Nanobody design against PilP

The target is PilP, a type IV pilus biogenesis protein from Enterobacteriaceae. The site is formed by several short strands and their adjoining loops, together with the end of the chain, and it mixes hydrophobic side chains with small polar and charged ones.

The target sequence, possibly just one domain of the protein, is MTASLPSVSEQPTSKNRKELPIIMEINGKDKRLNAVLRMADGRQTSVTTGSQLPGTSVTVKSISLSGVTLSDGTTLTF

The starting nanobody is QVQLQESGGGLVQPGGSLRLSCAASGFTTSPHAMGWFRQAPGKEREFVAASRWSRPRRNYADSVKGRFTISTDNAKNTVYLQMNSLNSGDTAVYYCAAEGRYYYPGSPHFGGIYWGQGTQVTVSS

Modelled complex:
Amino acid sequence: MTASLPSVSEQPTSKNRKELPIIMEINGKDKRLNAVLRMADGRQTSVTTGSQLPGTSVTVKSISLSGVTLSDGTTLTF
Amino acid sequence: QVQLQESGGGLVQPGGSLRLSCAASGFTTSPHAMGWFRQAPGKEREFVAASRWSRPRRNYADSVKGRFTISTDNAKNTVYLQMNSLNSGDTAVYYCAAEGRYYYPGSPHFGGIYWGQGTQVTVSS
């Protein structure tokens, strides 16, 4: 299931909330988790801690069991 | 003290099924998420599946999608992993994991990860 409930806008970021990446999967090792994100333009990218999001200056700060935190303070959860 | 107790591991033939259980105790509030990792001999412990506790959003490693299903029973503080269509690549010690709700200074995510002792799953013909 993609993120399909945009009827209420709660937390604007550097862009419109409906443009936030969507977590498609989390995998990898417990010390080096990996996340596959679907970007607003539909492109999927695989990231780890420290990866730069394509086309931005934002990097991945951490990846946990429940989600991804970004350098701009955004928390993505699935 | 937070404790996680896995059960349900064992020996199974290829193509078979097992259901793992993990009972959680000692949380003052419910966990934020629970899930499963596994460690095969000579390998690092790897992610298998996770579920949000309060909102049943689920995530699976690509290698188990369509074969494994994670679920929760909130009344019993228990998470389950239904494993179907098992193959030799699934042989591992399976660990229950829980992510706490505590948000402490300097942490970019919720509280730390708690681990169970593990339960052995062996897929052998």
């Amino acid at each position: 299931m993609t993120a399909s409930l945009p009827s209420v806008s709660e937390q604007p970021t550097s862009k419109n909330r409906k443009e936030l990446p969507i977590i498609m999967e989390i995998n990898g090792k417990d010390k080096r988790l990996n996340a596959v994100l679907r970007m607003a333009d539909g492109r999927q990218t695989s990231v780890t801690t420290g990866s730069q999001l394509p086309g931005t200056s934002v990097t991945v700060k951490s990846i946990s069991l429940s989600g991804v935190t970004l350098s701009d303070g955004t928390t993505l959860t699935f | 003290q937070v404790q996680l107790q896995e059960s349900g591991g064992g020996l199974v033939q290829p193509g078979g099924s097992l259901r793992l259980s993990c009972a959680a105790s000692g949380f003052t509030t419910s966990p934020h998420a629970m899930g499963w990792f596994r460690q095969a001999p000579g390998k690092e412990r790897e992610f298998v599946a996770a579920s949000r506790w309060s909102r049943p959003r689920r995530n699976y490693a690509d290698s188990v999608k369509g074969r494994f299903t994670i679920s929760t029973d909130n009344a019993k503080n228990t998470v389950y992993l239904q494993m179907n269509s098992l193959n030799s690549g699934d042989t591992a010690v399976y660990y229950c994991a829980a992510e706490g709700r505590y948000y402490y200074p300097g942490s970019p995510h919720f509280g730390g990860i708690y681990w169970g002792q593990g339960t052995q799953v062996t897929v052998s013909s």

Residues are numbered sequentially along each chain, with no antibody scheme. All structures and effects on binding are computed, not measured.

In the starting design, the binder's framework covers one side of the site. Its Phe37 lies against target Asp30, Leu33 and Leu65, while its Glu44, Arg45 and Glu46 form salt bridges with target Arg32, Asp30 and Lys29 respectively. CDR2 reaches the target's terminal Phe78, and CDR3 meets target Ser64, Leu65 and Ser66. Each mutant is compared with the parent, the best design up to that point.

The predicted effect of changing His32 to Leu, Asn59 to Trp and Ala97 to Trp is severely detrimental. The mutant has no reliable placement on the target. In the parent, Asn59 of CDR2 hydrogen-bonds to the backbone of target Ile26, while His32 and Ala97 only graze target Ser66 and Leu65. Lost bonding or crowding by either tryptophan could be responsible, but the changes cannot be separated.

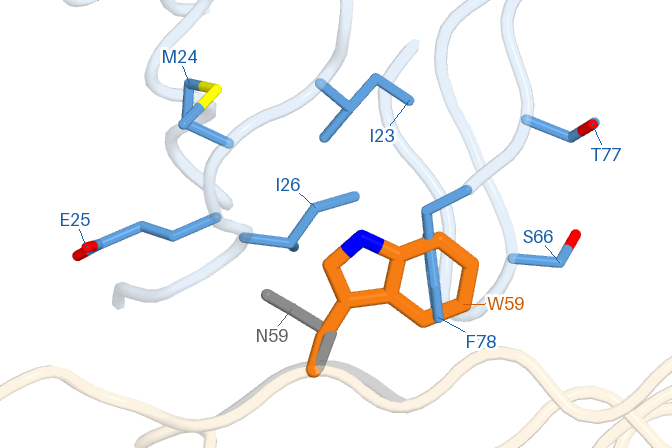
Asn59 to Trp near target Glu25, Ile26 and Phe78, with the old side chain gray, the new one orange and the target's residues blue. Dashes in these pictures mark polar contacts in a single prediction; the text counts only contacts that most of the models share.

Swap Arg58 to Tyr, Ala97 to Gly and Glu99 to Leu, and the nanobody is predicted to be a far weaker binder. No dependable complex emerges. Arg58 and Ala97 have only marginal contact in the parent, but Glu99 of CDR3 hydrogen-bonds to target Ser64 and Ser66 and to the backbone of Leu65 and Ser66. Leucine cannot make those bonds, so it is a reasonable suspect, though not isolated here.

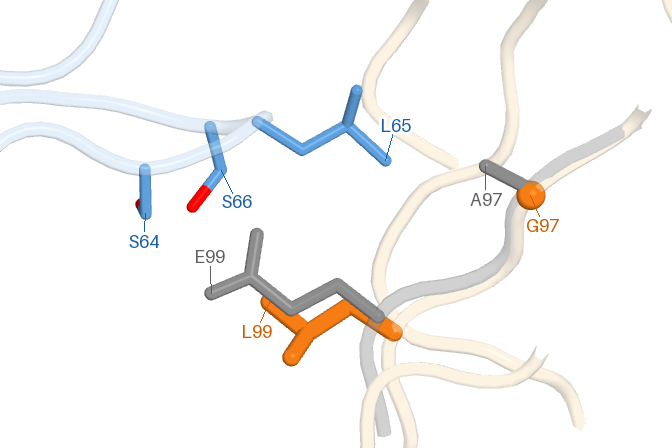
Glu99 to Leu and Ala97 to Gly beside target Ser64, Leu65 and Ser66.

As far as predicted binding goes, combining Ala50 to Phe, Arg52 to Lys and Ile113 to Phe is very harmful. The mutant's position is uncertain. The parent's Ala50 rests on target Leu65, Ile113 just reaches that residue, and Arg52 skims target Ser66, Thr77 and Phe78. Phenylalanines could suit a leucine chemically yet be too bulky for the space around this one.

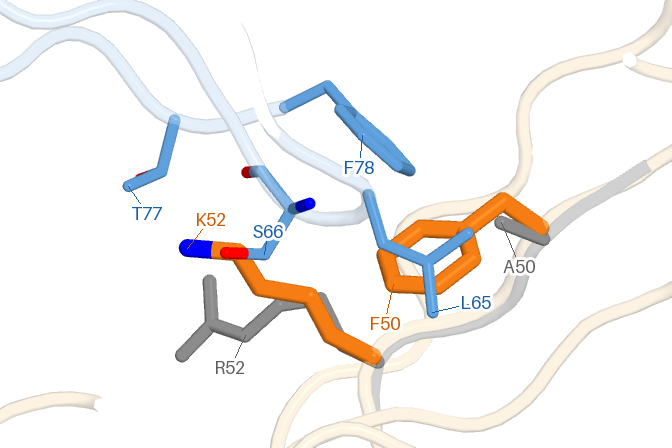
Ala50 to Phe and Arg52 to Lys near target Leu65, Ser66, Thr77 and Phe78.

With only Glu99 to Thr in place, the binder is expected to bind much worse. It again lacks a trustworthy pose. Threonine is polar, but it is shorter than glutamate and uncharged, so it probably cannot reach and satisfy the serine hydroxyls and backbone of the target's Ser64 to Ser66 stretch.

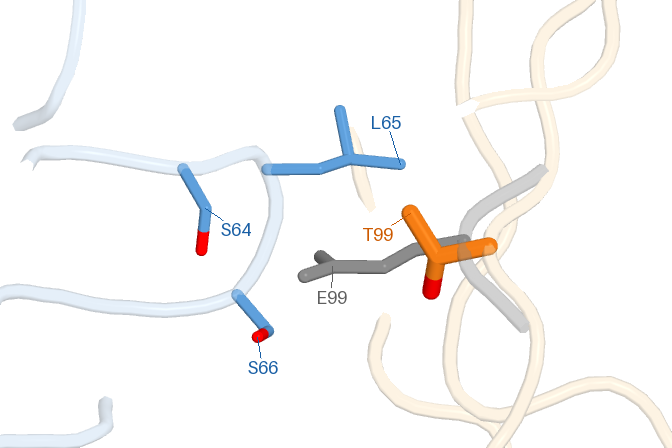
Glu99 to Thr beside target Ser64, Leu65 and Ser66.

With Arg52 to Tyr, Tyr102 to Arg and Phe110 to Leu, the modelled grip on the target is tighter than before. Where Arg52 made glancing contact, the tyrosine lies against target Ser66 and Phe78 and hydrogen-bonds to the Leu65 backbone. Neither Arg102 nor Leu110 makes steady contact. Elsewhere, binder His32 settles on Ser66 and Arg55 engages Phe78, while Asn59 loses its close fit against target Ile26. The tyrosine's ring and hydroxyl offer the most visible explanation, although the gain belongs to the set. All three changes enter the parent.

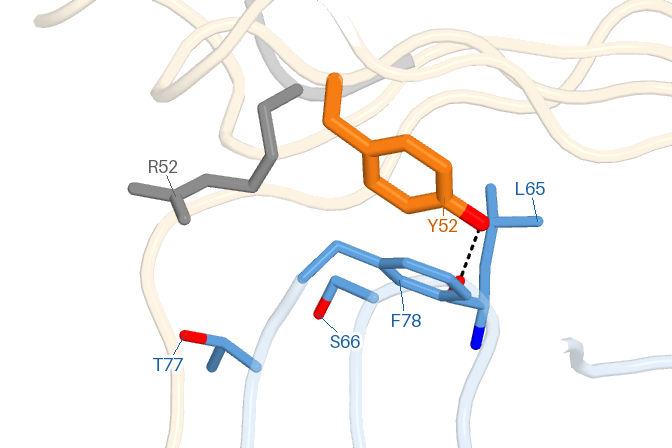
Arg52 to Tyr among target Leu65, Ser66, Thr77 and Phe78.

For binding, the combination of His32 to Tyr, Tyr52 to Asn and Arg55 to Phe is predicted to be strongly detrimental. Tyr32 still meets target Ser66, but Asn52 loses the Leu65 hydrogen bond and only brushes target Thr77 and Phe78. Phe55 gives up the arginine's contact with Phe78, backbone bond included. A new contact between binder Ile113 and Leu65 apparently cannot offset the loosening of CDR2.

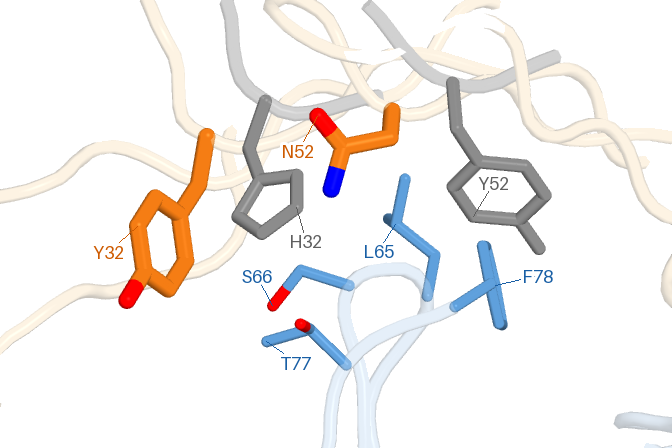
Tyr52 to Asn and His32 to Tyr near target Leu65, Ser66, Thr77 and Phe78.

The computed effect of Tyr52 to Ser is highly unfavorable. No convincing bound arrangement remains. Serine keeps a hydroxyl, but presumably holds it too far from the backbone of target Leu65, and it has no ring to lay against Ser66 and Phe78.

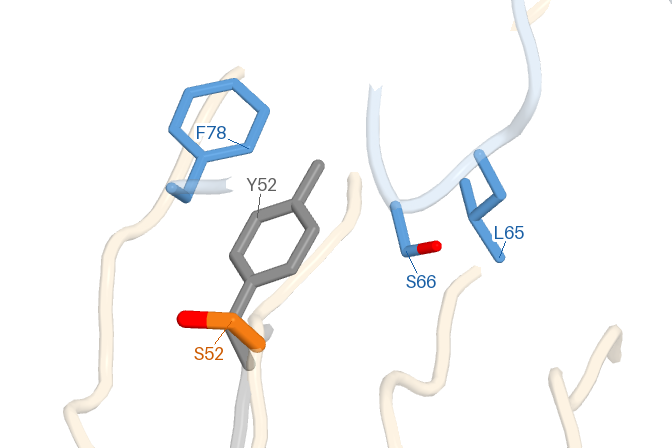
Tyr52 to Ser near target Leu65, Ser66 and Phe78.

Change Arg57 to Thr and the nanobody is predicted to bind about as well as the parent. This CDR2 arginine hydrogen-bonds to the backbone of target Ile23 and leans on Phe78. Threonine keeps only the Phe78 contact, suggesting that the bond adds little. The parent retains arginine.

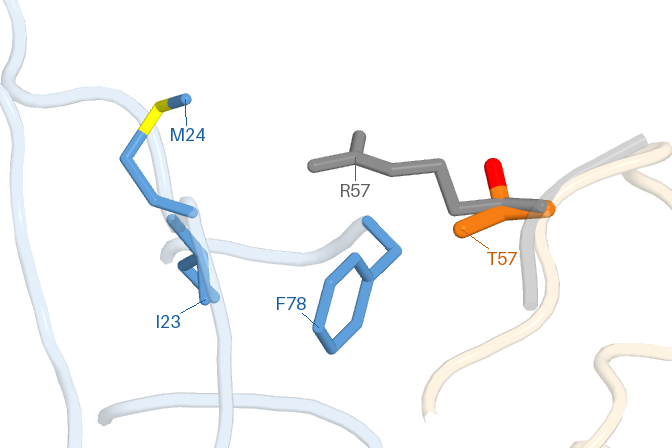
Arg57 to Thr near target Ile23, Met24 and Phe78.

As far as modelled binding goes, Tyr52 to Asn alone is detrimental. The contact with target Ser66 and the bond to Leu65 disappear, leaving a faint touch on Phe78. As with serine, a small polar group seems unable to replace the ring. The loss is milder than in the earlier mutant containing Asn52, so the accompanying changes probably added harm there.

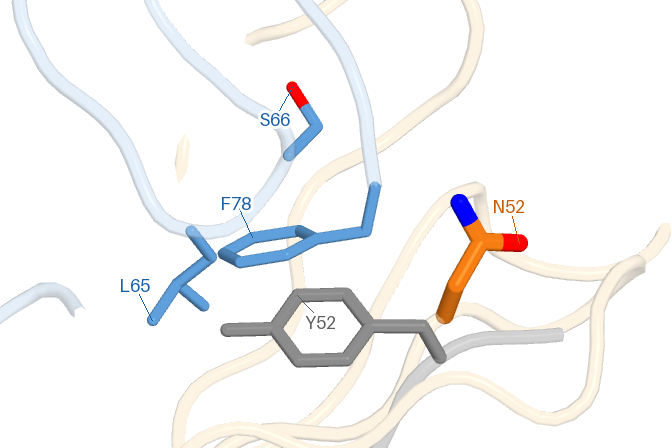
Tyr52 to Asn beside target Leu65, Ser66 and Phe78.

With Gly35 to Gln in place, the binder is expected to hold the target far less well. Its placement becomes unreliable. Gly35, at the end of CDR1, is just within reach of target Leu65. A side chain here may intrude on the room that leucine needs, or disturb the nanobody's own structure.

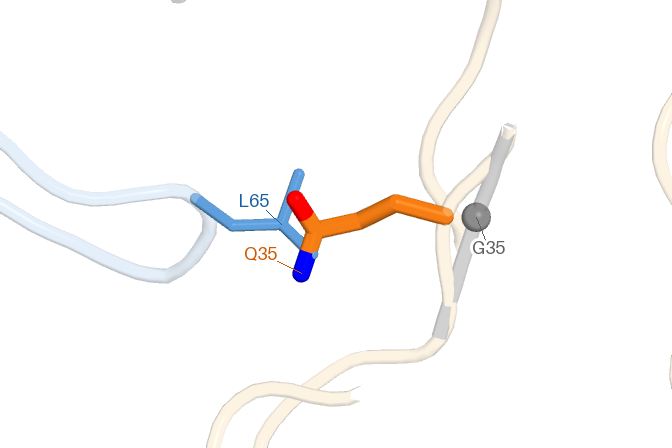
Gly35 to Gln next to target Leu65.

The Asn59 to His mutant's predicted grip is much looser than the parent's. It yields no well-defined complex. Asn59 sits against target Glu25 and Phe78 and bonds to the Ile26 backbone. Histidine can form hydrogen bonds too, but its larger ring probably fails to match the amide's geometry at this strand.

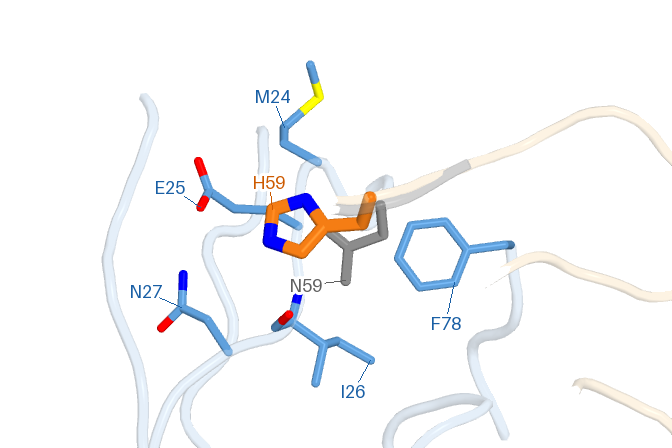
Asn59 to His near target Glu25, Ile26, Asn27 and Phe78.

For binding, Gly35 to Asn is computed to be severely detrimental. The pose is again uncertain. Shortening the amide side chain relative to glutamine brings no rescue, which suggests that the space beside target Leu65 tolerates little bulk, little polarity, or neither.

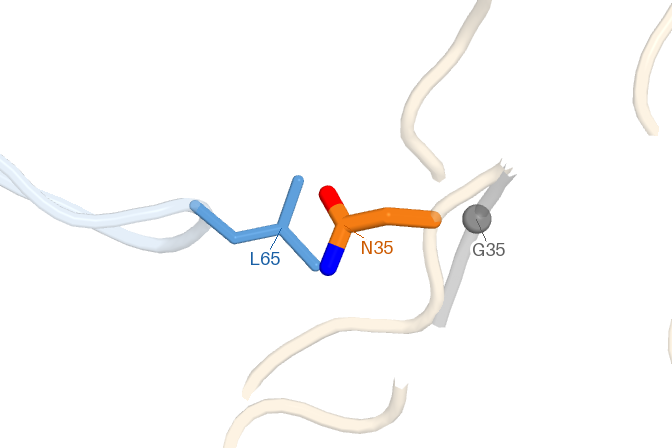
Gly35 to Asn next to target Leu65.

The predicted effect of Pro105 to Tyr is favorable. Neither residue at this CDR3 position touches the target steadily. Binder Phe47 loses contact with target Ile26, Asn59 loses contact with Phe78, and Arg55 drops its bond to the Phe78 backbone. The contacts do not explain the gain, though removing a proline might let the loop settle differently. Tyr105 is carried forward.

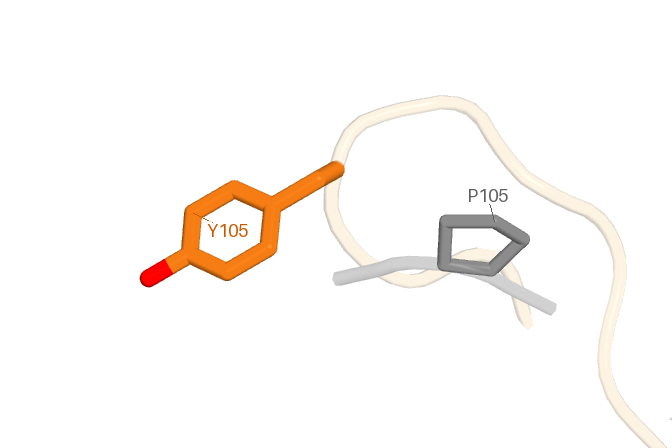
Pro105 to Tyr, with no target residue close enough to be drawn.

Swap Leu110 to Ala and the nanobody ends up a weaker binder in the prediction. In the current parent, Leu110 of CDR3 rests on target Gly67 and Thr75. Alanine loses both contacts and the pose shifts. A longer hydrophobic side chain is probably needed to cover the flat surface that a glycine leaves.

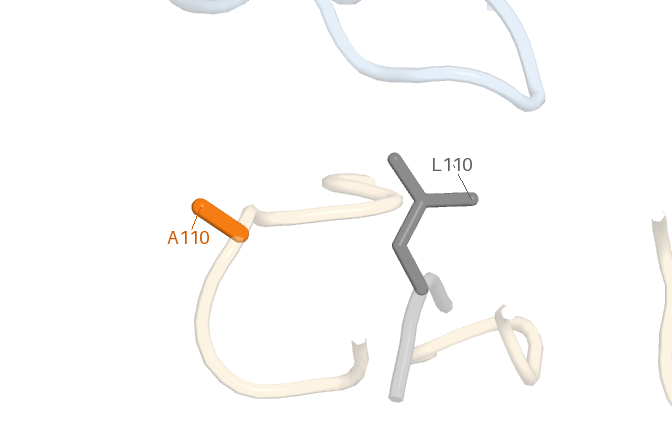
Leu110 to Ala, with no target residue near enough to show.

As far as predicted binding goes, Arg57 to Leu is roughly neutral. The arginine's backbone bond, now to target Met24, is lost, while leucine maintains the contact with Phe78. As with threonine, neither the charge nor the bond appears necessary. The parent is unchanged.

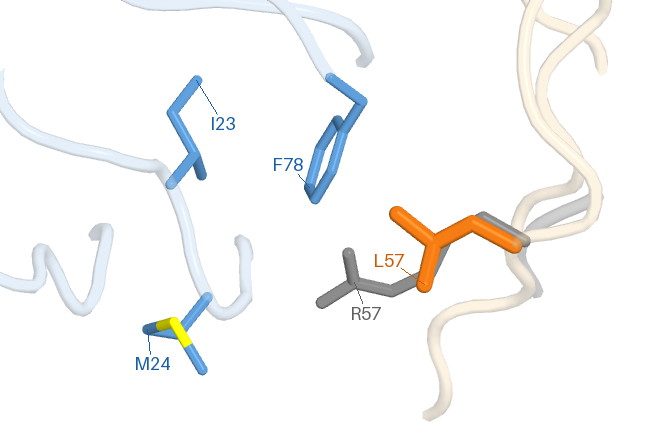
Arg57 to Leu near target Ile23, Met24 and Phe78.

With Pro31 to Asp in place, the binder is expected to bind far better. This CDR1 position makes no steady target contact before or after. However, binder Trp53 now lies against target Ser66 and bonds to the Phe78 backbone, and binder Arg101 meets target Thr77, while Tyr52 loses its bond to Leu65. The benefit looks indirect, perhaps a rearrangement of neighboring loops once the proline is gone. Asp31 joins the parent.

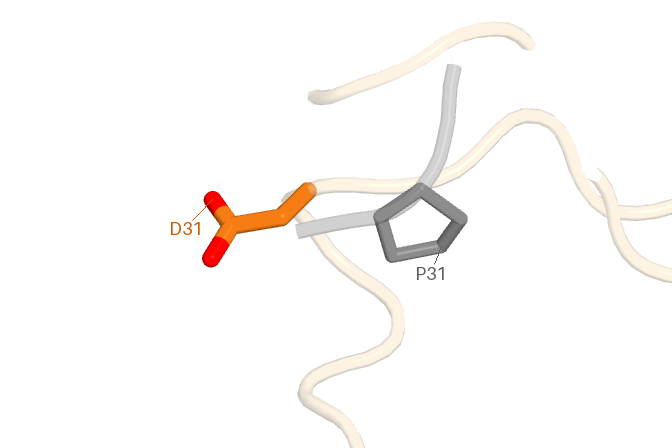
Pro31 to Asp, with no target residue within the close-up.

The Leu110 to Lys mutant's modelled grip is looser than before. Lysine does not keep the contacts with target Gly67 and Thr75. Among other shifts, binder Phe37 leaves target Leu65, Tyr52 leaves Ser66 and Trp53 loses its Phe78 bond, while the binder's own Lys65 gains a salt bridge to target Glu25. Together with the alanine result, this suggests that the patch wants nonpolar bulk, not just length.

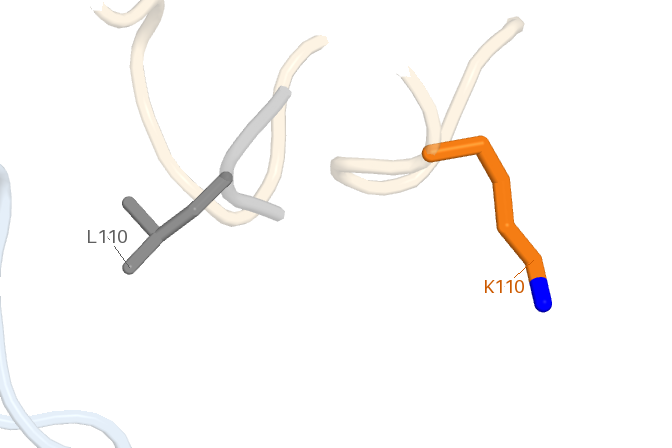
Leu110 to Lys, with no target residue close enough to appear.

For binding, making Tyr52 to Asn, Arg57 to Lys and Pro108 to Ser together is predicted to be highly detrimental. Asn52 keeps contact with target Phe78 but not Ser66, and Lys57 merely grazes target Ile23 and Met24. Ser108 loses the proline's fit against target Thr75 and Thr77 and its backbone bond to Thr75. The pose shifts, with binder Phe47 and Asn59 meeting target Ile26 while Trp53 and Arg101 lose their bonds to Phe78. Asn52 is unfavorable alone in an earlier parent, but each change's share here is unknown.

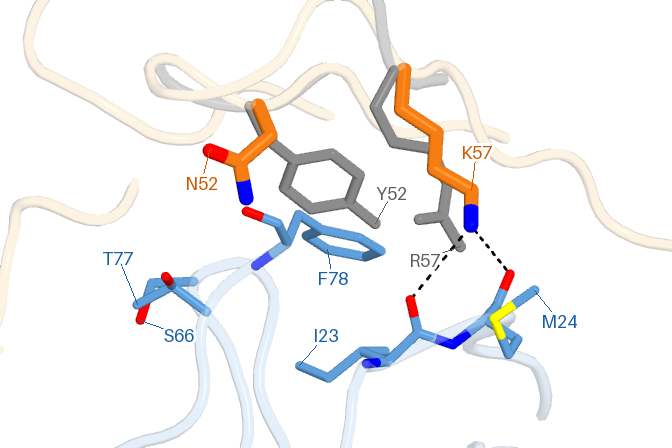
Tyr52 to Asn and Arg57 to Lys near target Ile23, Met24, Ser66, Thr77 and Phe78.

The computed effect of Glu99 to Gly is strongly unfavorable. The glutamate's hydrogen bonds to target Ser64, Leu65 and Ser66 vanish, leaving only slight contact, and Tyr52, Trp53 and Arg101 also lose interactions. New contacts, including a backbone bond from binder Gly100 to Ser66, do not compensate. As with threonine, the likely problem is the absence of a carboxylate that reaches this stretch.

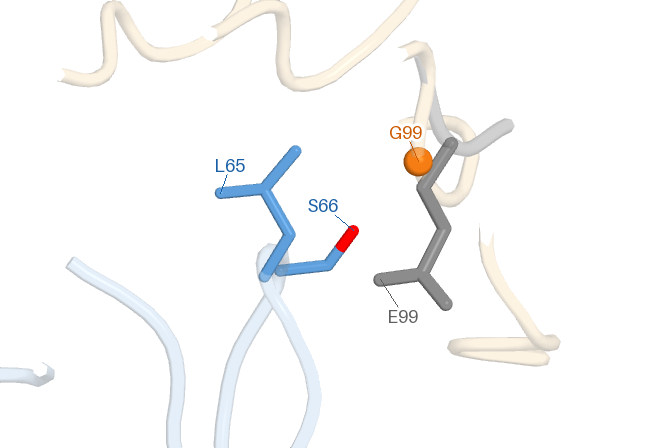
Glu99 to Gly beside target Leu65 and Ser66.

The best design overall carries Pro31 to Asp, Arg52 to Tyr, Tyr102 to Arg, Pro105 to Tyr and Phe110 to Leu. It is predicted to bind far better than the starting nanobody, with a confidently modelled interface.

Its sequence is QVQLQESGGGLVQPGGSLRLSCAASGFTTSDHAMGWFRQAPGKEREFVAASYWSRPRRNYADSVKGRFTISTDNAKNTVYLQMNSLNSGDTAVYYCAAEGRRYYYGSPHLGGIYWGQGTQVTVSS

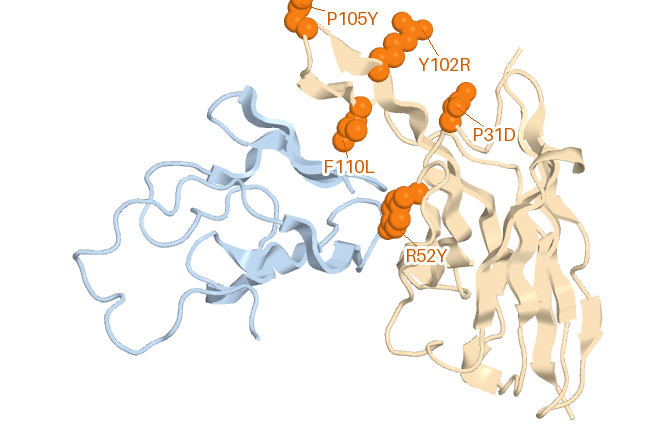
The final complex, with the target pale blue, the binder pale orange and the side chains that differ from the start as orange spheres.

The predictions favor a binder anchored on target Ser64, Leu65 and Ser66, with glutamate at binder position 99 to accept hydrogen bonds there. They favor tyrosine at 52 against target Ser66 and Phe78, the compact amide of Asn59 at the Ile26 backbone, and a hydrophobic leucine at 110 over Gly67 and Thr75. Asp31 and Tyr105 are preferred to the original prolines, apparently for indirect reasons, and position 57 tolerates threonine or leucine.

In the best model, binder Trp53, Arg55 and Arg101 also bond to the backbone of target Phe78, and Pro108 covers Thr75 and Thr77. The framework supplies Phe37 and Phe47 against target Leu65, along with salt bridges to Lys29, Asp30 and Arg32. None of these binder residues is tested alone, so their importance is inferred mainly from the structure.

The predictions argue against replacing Glu99 or Asn59, putting small polar residues at 52, using alanine or lysine at 110, or adding an amide side chain at Gly35. Large aromatics at 50, 97 and 113, around target Leu65, also deserve caution, although that evidence comes only from combined changes.